Client: The target is the BRCT domain of DNA ligase from Nitrosomonas europaea: RTNLAVPGKTFVLTGTLPTMTRDQAKNRIEQQGGKVTGSVSSATSYVVAGSDPGSKYARAIELGIPVLDEDQLLSLLRDTSSSE

The starting nanobody, numbered sequentially along its chain: EVQLVESGGGLVQPGGSLRLSCAASGRISSGNSMAWYRQAPGKGRELVAGIDGYGRTTYADSVKGRFTISRDNAKNTLYLQMNSLRPEDTAVYYCAASAGYIALYYLRDEKVFAYWGQGTLVTVSS

Modelled complex:
């Protein structure tokens, strides 16, 4: 069993991600112990913003919640099953 | 209280160099994302260069290869080395910092920056 990359971390997804859907991102996050919620609060660990983000992105900036792009999300999840 | 204080502006001939500094105080740390913006007379404010909490950098196309953003975490100071200056680089240059970590791509959106300096004037004229 591998260790989870983001145990107990709470994520909010907003906007359109470059290479995956929000559902795909949610599944990746949950596979690594994270939770995806629908609204940004002071308890939110990360907001993952794609293109054309809406009010959740603005709320994250207001509250000082870290805002990641897709590349940084993937880095955080350590989903690096390289073929070799 | 958070303060950003720019210095290093001045008058320089085309082809010259300047180094801008931005001393950060208060609650700004290496984890905050920072940027240099500039505003030429009669124009909107635009991103010049940004640096995120992981040290990744981005540049406006108009300054790539001529300007270098860097950061000294020990001194809590942001720098902009400006080489090969041109008259179109004439502007007031602003230091900006986010309240938390903001990924590199979003540093082009000035709304992500909670803190701004007062600006330092750079004039490039023959």
């Amino acid at each position: 069993r591998t260790n989870l990359a983001v145990p107990g971390k709470t994520f909010v997804l907003t906007g359109t991600l470059p290479t995956m859907t929000r559902d795909q991102a949610k599944n990746r996050i949950e596979q690594q112990g994270g939770k995806v919620t629908g609204s940004v609060s002071s308890a939110t660990s990360y907001v993952v913003a794609g293109s054309d983000p809406g009010s959740k992105y603005a709320r994250a900036i207001e509250l000082g919640i870290p805002v990641l792009d897709e590349d940084q999300l993937l880095s955080l999840l350590r989903d690096t099953s390289s073929s070799e | 209280e958070v303060q950003l204080v720019e210095s290093g502006g001045g008058l320089v001939q085309p082809g010259g160099s300047l180094r801008l500094s931005c001393a950060a105080s208060g609650r700004i740390s290496s984890g905050n994302s920072m940027a240099w913006y500039r505003q030429a007379p009669g124009k909107g404010r635009e991103l010049v260069a940004g640096i995120d909490g992981y040290g990744r950098t981005t540049y406006a196309d108009s300054v790539k290869g001529r300007f270098t953003i860097s950061r000294d975490n020990a001194k809590n100071t942001l720098y902009l080395q400006m080489n090969s200056l041109r008259p179109e680089d004439t502007a007031v240059y602003y230091c900006a910092a986010s309240a938390g970590y903001i990924a590199l791509y979003y540093l082009r959106d000035e709304k992500v920056f909670a803190y701004w300096g007062q600006g330092t004037l750079v004039t490039v004229s023959s």

Consultant: All structures and binding outcomes here are computed predictions, not measurements.

Client: What comes of changing the binder's arginine 108 to tyrosine and lysine 111 to aspartate, both in CDR3?

Consultant: Arg108 has no stable contact, and Lys111 only grazes target Ile61. Predicted affinity decreases, so the starting design remains the incumbent. The mutant has no reliable pose, and such sparse contacts don't explain the loss.

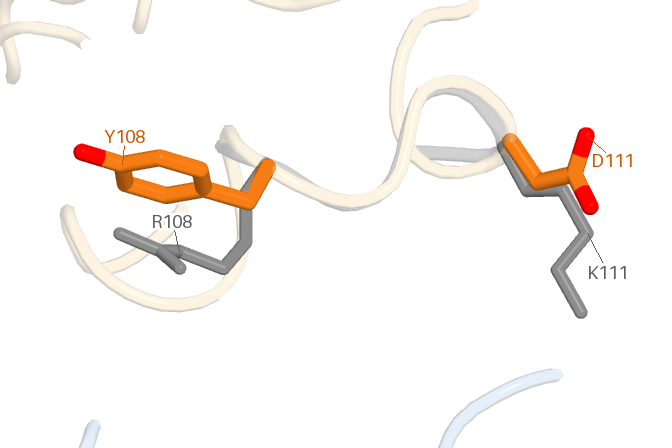
Arginine 108 to tyrosine and lysine 111 to aspartate are overlaid on the earlier pose, with old side chains gray, new ones orange and target residues blue, though none is near enough to appear here. These views use one predicted model apiece and draw its polar contacts as dashes; the text goes by what most predictions agree on, which may be fewer bonds.

Client: And tyrosine 106 to tryptophan with aspartate 109 to tryptophan?

Consultant: Tyr106 lies against target Ala49, Tyr57, Val67 and Asp69 and hydrogen-bonds to the Ala49 backbone, while Asp109 hydrogen-bonds to target Tyr57. The pair ranks worse and cannot be placed with confidence. Two bulky rings may crowd this patch, though either mutation could be responsible.

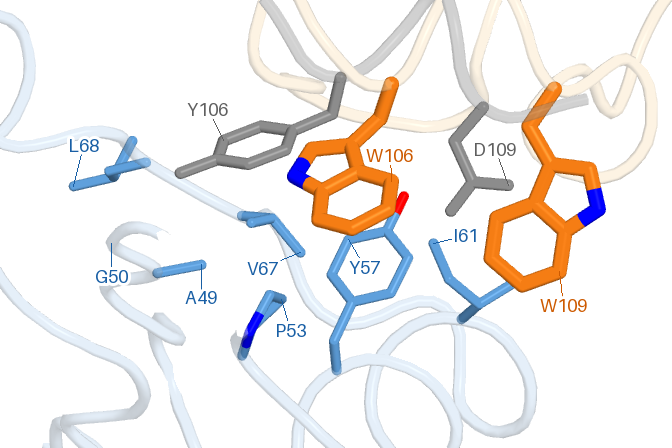
Tyrosine 106 to tryptophan and aspartate 109 to tryptophan, near target Ala49, Tyr57 and Val67.

Client: What about tyrosine 54 to lysine with tyrosine 106 to phenylalanine?

Consultant: Tyr54, in CDR2, rests on target Gln72, and Tyr106 has the contacts just described. Predicted binding is stronger, and this mutant becomes the incumbent. Lys54 hardly reaches Gln72, while Phe106 gives up the hydrogen bond but stays against target Ala49, Tyr57 and Val67. The hydroxyl seems dispensable, though neither mutation can be credited alone.

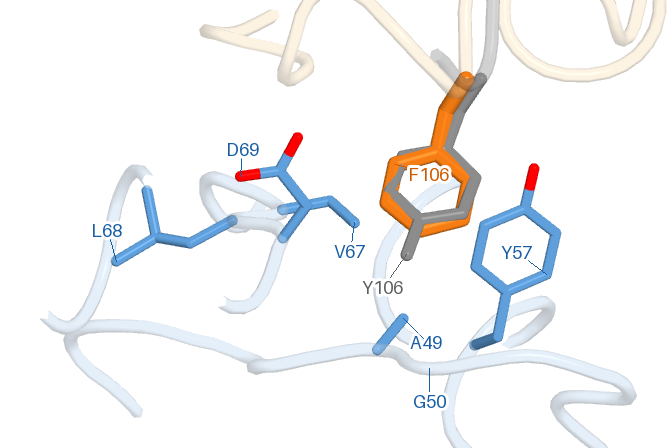
Tyrosine 106 to phenylalanine, beside target Ala49, Tyr57 and Val67.

Client: How does isoleucine 102 to tryptophan fare with lysine 111 to alanine?

Consultant: Ile102, in CDR3, sits against target Val67, and Lys111 brushes target Ile61. This mutant ranks far worse. No dependable pose emerges; tryptophan may be too large here, but its effect isn't isolated.

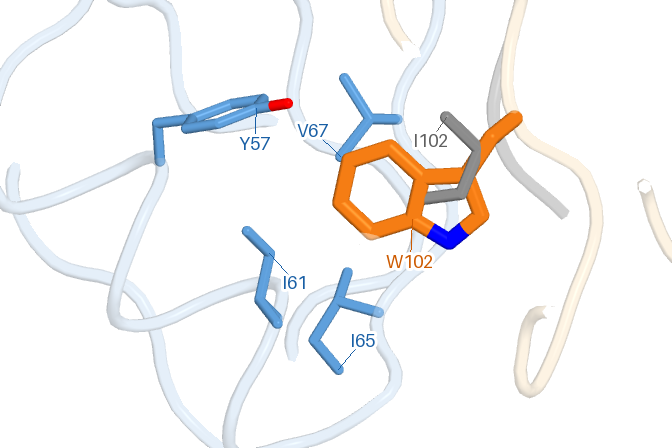
Isoleucine 102 to tryptophan, among target Tyr57, Ile61, Ile65 and Val67.

Client: And alanine 99 to arginine?

Consultant: Ala99, early in CDR3, scarcely meets target Gly64. Predicted affinity increases, so Arg99 joins the incumbent. It settles against Gly64, probably because the longer side chain spans the gap to that loop.

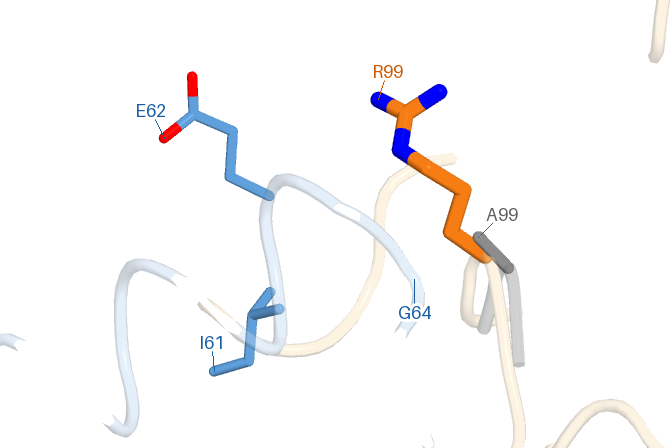
Alanine 99 to arginine, near target Ile61, Glu62 and Gly64.

Client: What does aspartate 109 to glycine do?

Consultant: Asp109 hydrogen-bonds to Tyr57 on a target helix. The mutation is predicted to weaken binding greatly. Gly109 makes no lasting contact, and although binder Ile102 now reaches target Ile61, that apparently cannot replace the bond. Glycine may also loosen the loop.

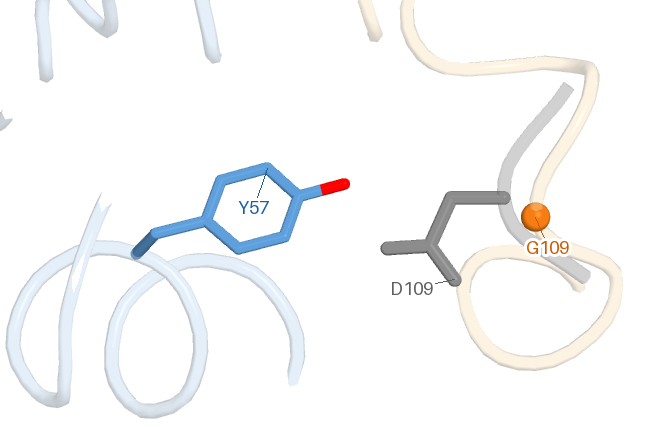
Aspartate 109 to glycine, beside target Tyr57.

Client: And arginine 99 to aspartate?

Consultant: Arg99 leans on target Gly64. Predicted binding is much weaker. Asp99 holds no steady contact, plausibly because it is short and brings negative charge near target Glu62.

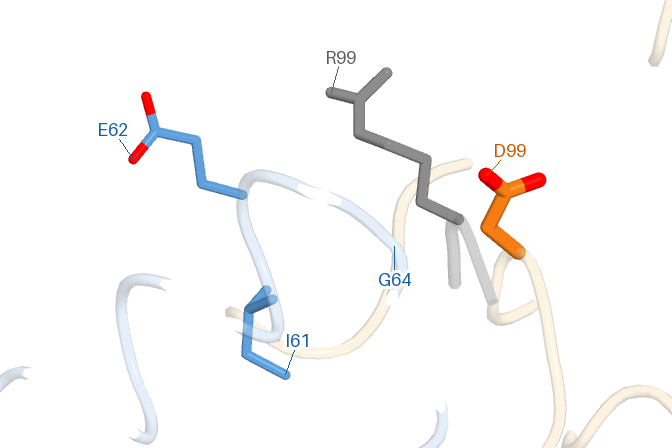
Arginine 99 to aspartate, near target Ile61, Glu62 and Gly64.

Client: How about arginine 99 to proline?

Consultant: Again the residue resting on target Gly64 is replaced, and the mutant ranks far worse. Pro99 just skims target Ile61, and binder Arg56 loses contact with target Gln72. Proline lacks arginine's reach and may distort the loop.

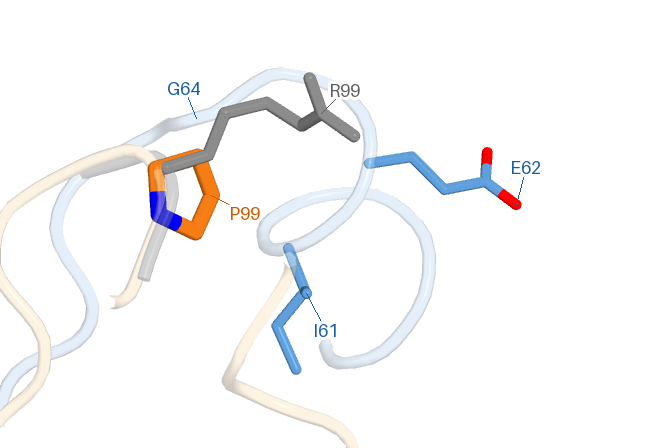
Arginine 99 to proline, with target Ile61, Glu62 and Gly64.

Client: What happens with isoleucine 102 to leucine?

Consultant: Ile102 contacts target Val67. Predicted affinity decreases sharply. Leu102 touches both Val67 and Ile61 of the target, but the hydrogen bond from binder Asp109 to target Tyr57 disappears. Moving the side chain's branch point may shift the loop enough to break it.

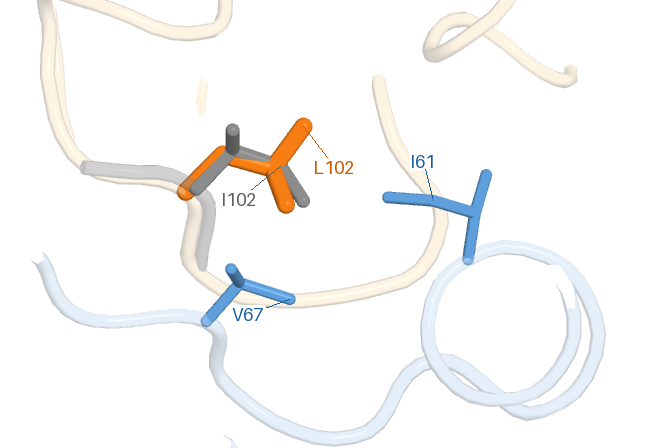
Isoleucine 102 to leucine, beside target Ile61 and Val67.

Client: And phenylalanine 106 to leucine?

Consultant: In the incumbent, Phe106 nestles among target Ala49, Tyr57, Val67 and Asp69. Leucine ranks far worse. It keeps only Tyr57, while binder Tyr105 gains hydrogen bonds to the target backbone at Ala49 and Gly50. These seemingly cannot make up for a broad, flat ring.

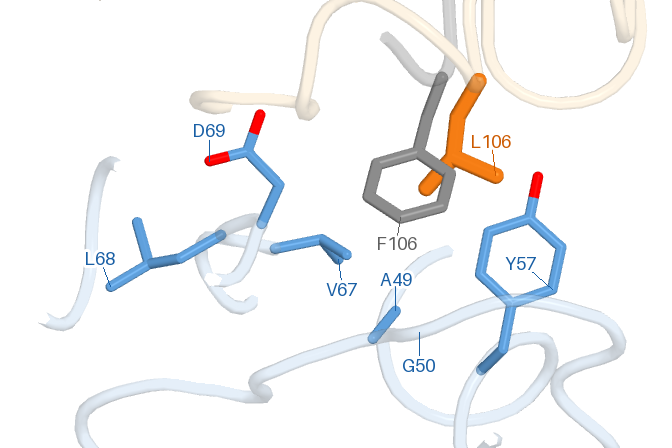
Phenylalanine 106 to leucine, among target Ala49, Tyr57, Val67 and Asp69.

Client: What of aspartate 109 to valine?

Consultant: Asp109 supplies the hydrogen bond to target Tyr57. With valine, predicted binding is far weaker. The pose is uncertain, but valine's side chain cannot accept that bond, which suggests the same problem as with glycine.

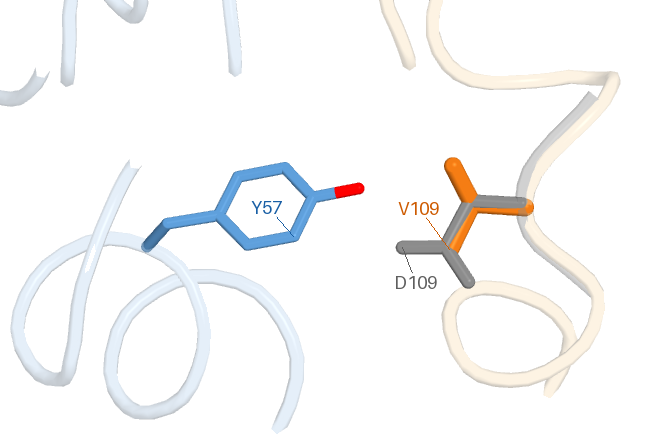
Aspartate 109 to valine, overlaid on the earlier pose beside target Tyr57.

Client: And arginine 56 to leucine together with phenylalanine 106 to leucine?

Consultant: Arg56, in CDR2, touches target Gln72, and Phe106 covers the patch around target Tyr57 and Val67. Predicted affinity decreases steeply. Leu56 has no stable contact and Leu106 retains only Val67, though binder Lys54 gains a hydrogen bond to Gln72. Losing the ring could suffice, since that mutation is costly alone.

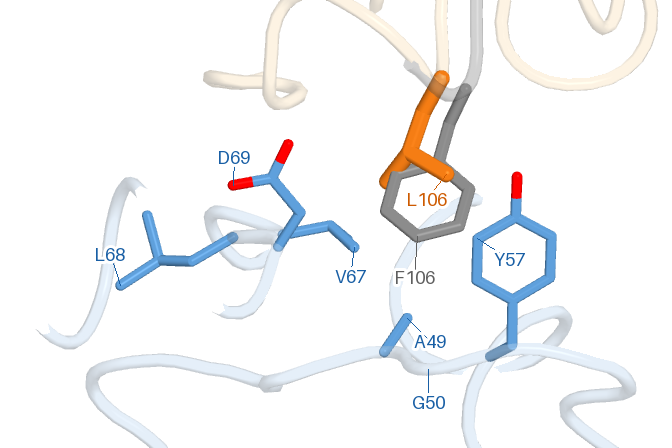
Phenylalanine 106 to leucine in the double mutant, near target Ala49, Tyr57, Val67 and Asp69.

Client: How does tyrosine 105 to threonine do?

Consultant: Tyr105, in CDR3, has no consistent partner on the target. The mutation is predicted to strengthen binding and enters the incumbent. Thr105 hydrogen-bonds to target Asp69, while binder Arg56 and Arg99 ease away from target Gln72 and Gly64, respectively. The shorter side chain probably puts its hydroxyl where the carboxylate can accept a bond.

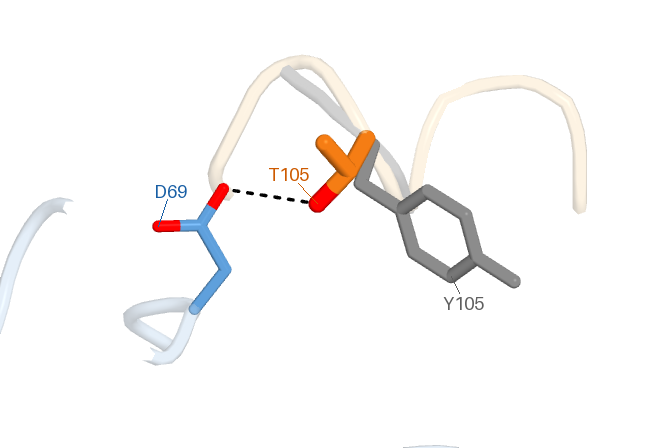
Tyrosine 105 to threonine, beside target Asp69.

Client: What about arginine 56 to tyrosine with phenylalanine 106 to arginine?

Consultant: Arg56 now only grazes target Gln72, while Phe106 still meets target Ala49, Tyr57, Val67 and Asp69. The mutant ranks far worse, with no trustworthy pose. A charged group probably suits that largely nonpolar patch poorly, though Tyr56 may contribute.

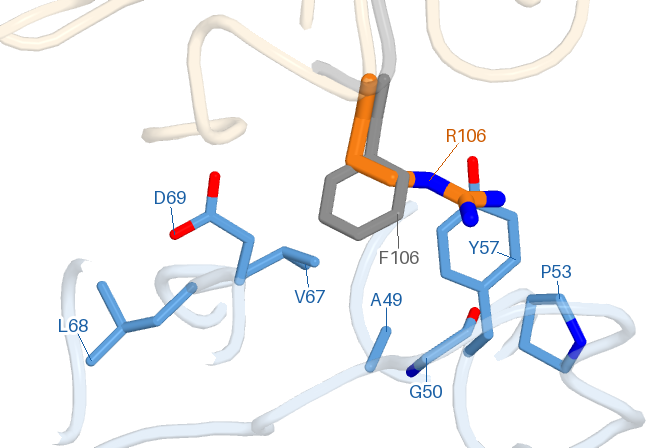
Phenylalanine 106 to arginine, overlaid on the earlier pose among target Ala49, Tyr57, Val67 and Asp69.

Client: And arginine 99 to glutamate with lysine 111 to glutamine?

Consultant: Arg99 now lies against target Glu62 and hydrogen-bonds to its backbone, and Lys111 brushes target Ile61. Predicted binding is weaker. Glu99 contacts target Gly64, Gln111 rests on Ile61, and binder Tyr101 adds packing with target Val67. The lost bond and repulsion from Glu62 may outweigh these, but the two mutations can't be separated.

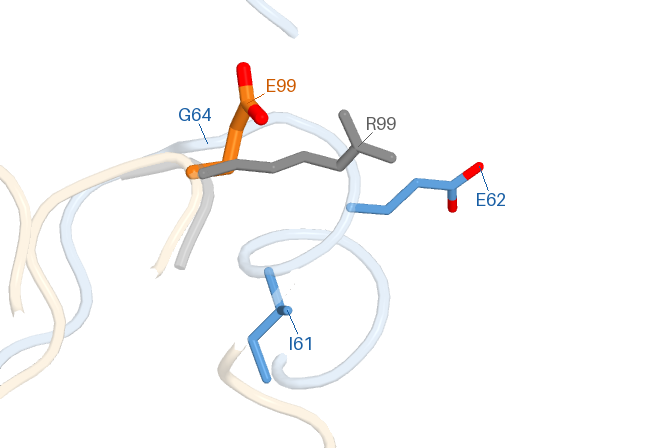
Arginine 99 to glutamate, near target Ile61, Glu62 and Gly64.

Client: What follows from aspartate 52 to asparagine with valine 112 to leucine?

Consultant: Asp52, in CDR2, hardly reaches target Gln72, and Val112, in CDR3, presses on target Ile61. Predicted affinity decreases greatly. Leucine may crowd the target helix, but with two mutations and no reliable pose, the cause stays open.

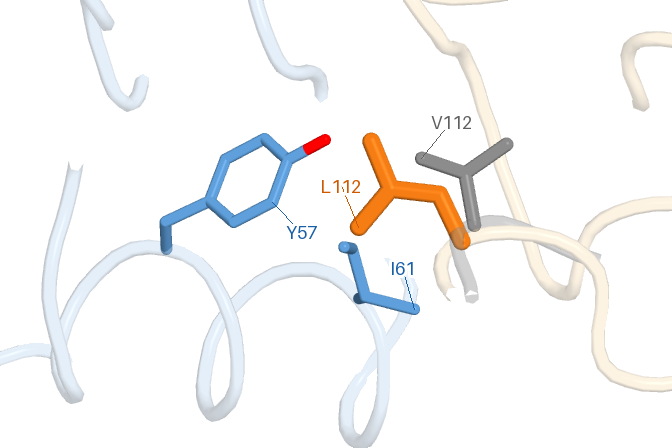
Valine 112 to leucine, overlaid on the earlier pose near target Tyr57 and Ile61.

Client: Which design ranks best overall?

Consultant: The incumbent, which carries tyrosine 54 to lysine, alanine 99 to arginine, tyrosine 105 to threonine and tyrosine 106 to phenylalanine. It ranks far better than the start, with a confidently predicted interface: EVQLVESGGGLVQPGGSLRLSCAASGRISSGNSMAWYRQAPGKGRELVAGIDGKGRTTYADSVKGRFTISRDNAKNTLYLQMNSLRPEDTAVYYCAASRGYIALTFLRDEKVFAYWGQGTLVTVSS

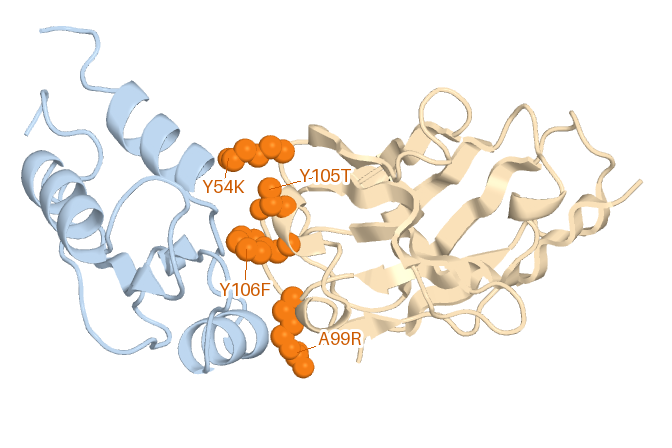
The final complex, with the target pale blue, the binder pale orange and side chains that differ from the start as orange spheres.

Client: So what does this target want from a binder?

Consultant: The predictions favor an interface carried by CDR3. Binder Tyr101 and Ala103 form backbone hydrogen bonds with target Val67 and pack along its loop, and Tyr101 also bonds to target Gln72, though neither position is varied here. Around them, the predictions favor isoleucine at 102 against target Val67, a phenyl ring at 106 over target Ala49, Tyr57 and Val67, and, less certainly, valine at 112 against target Ile61.

The favored polar residues are arginine at 99 reaching target Glu62, threonine at 105 bonding to target Asp69, and aspartate at 109 bonding to target Tyr57. The predictions disfavor acids or proline at 99, leucine at 102 or 106, and losing the Tyr57 bond, even when contacts appear elsewhere. Tryptophan at 102, 106 or 109 and arginine at 106 also look unfavorable, though only paired mutations support that.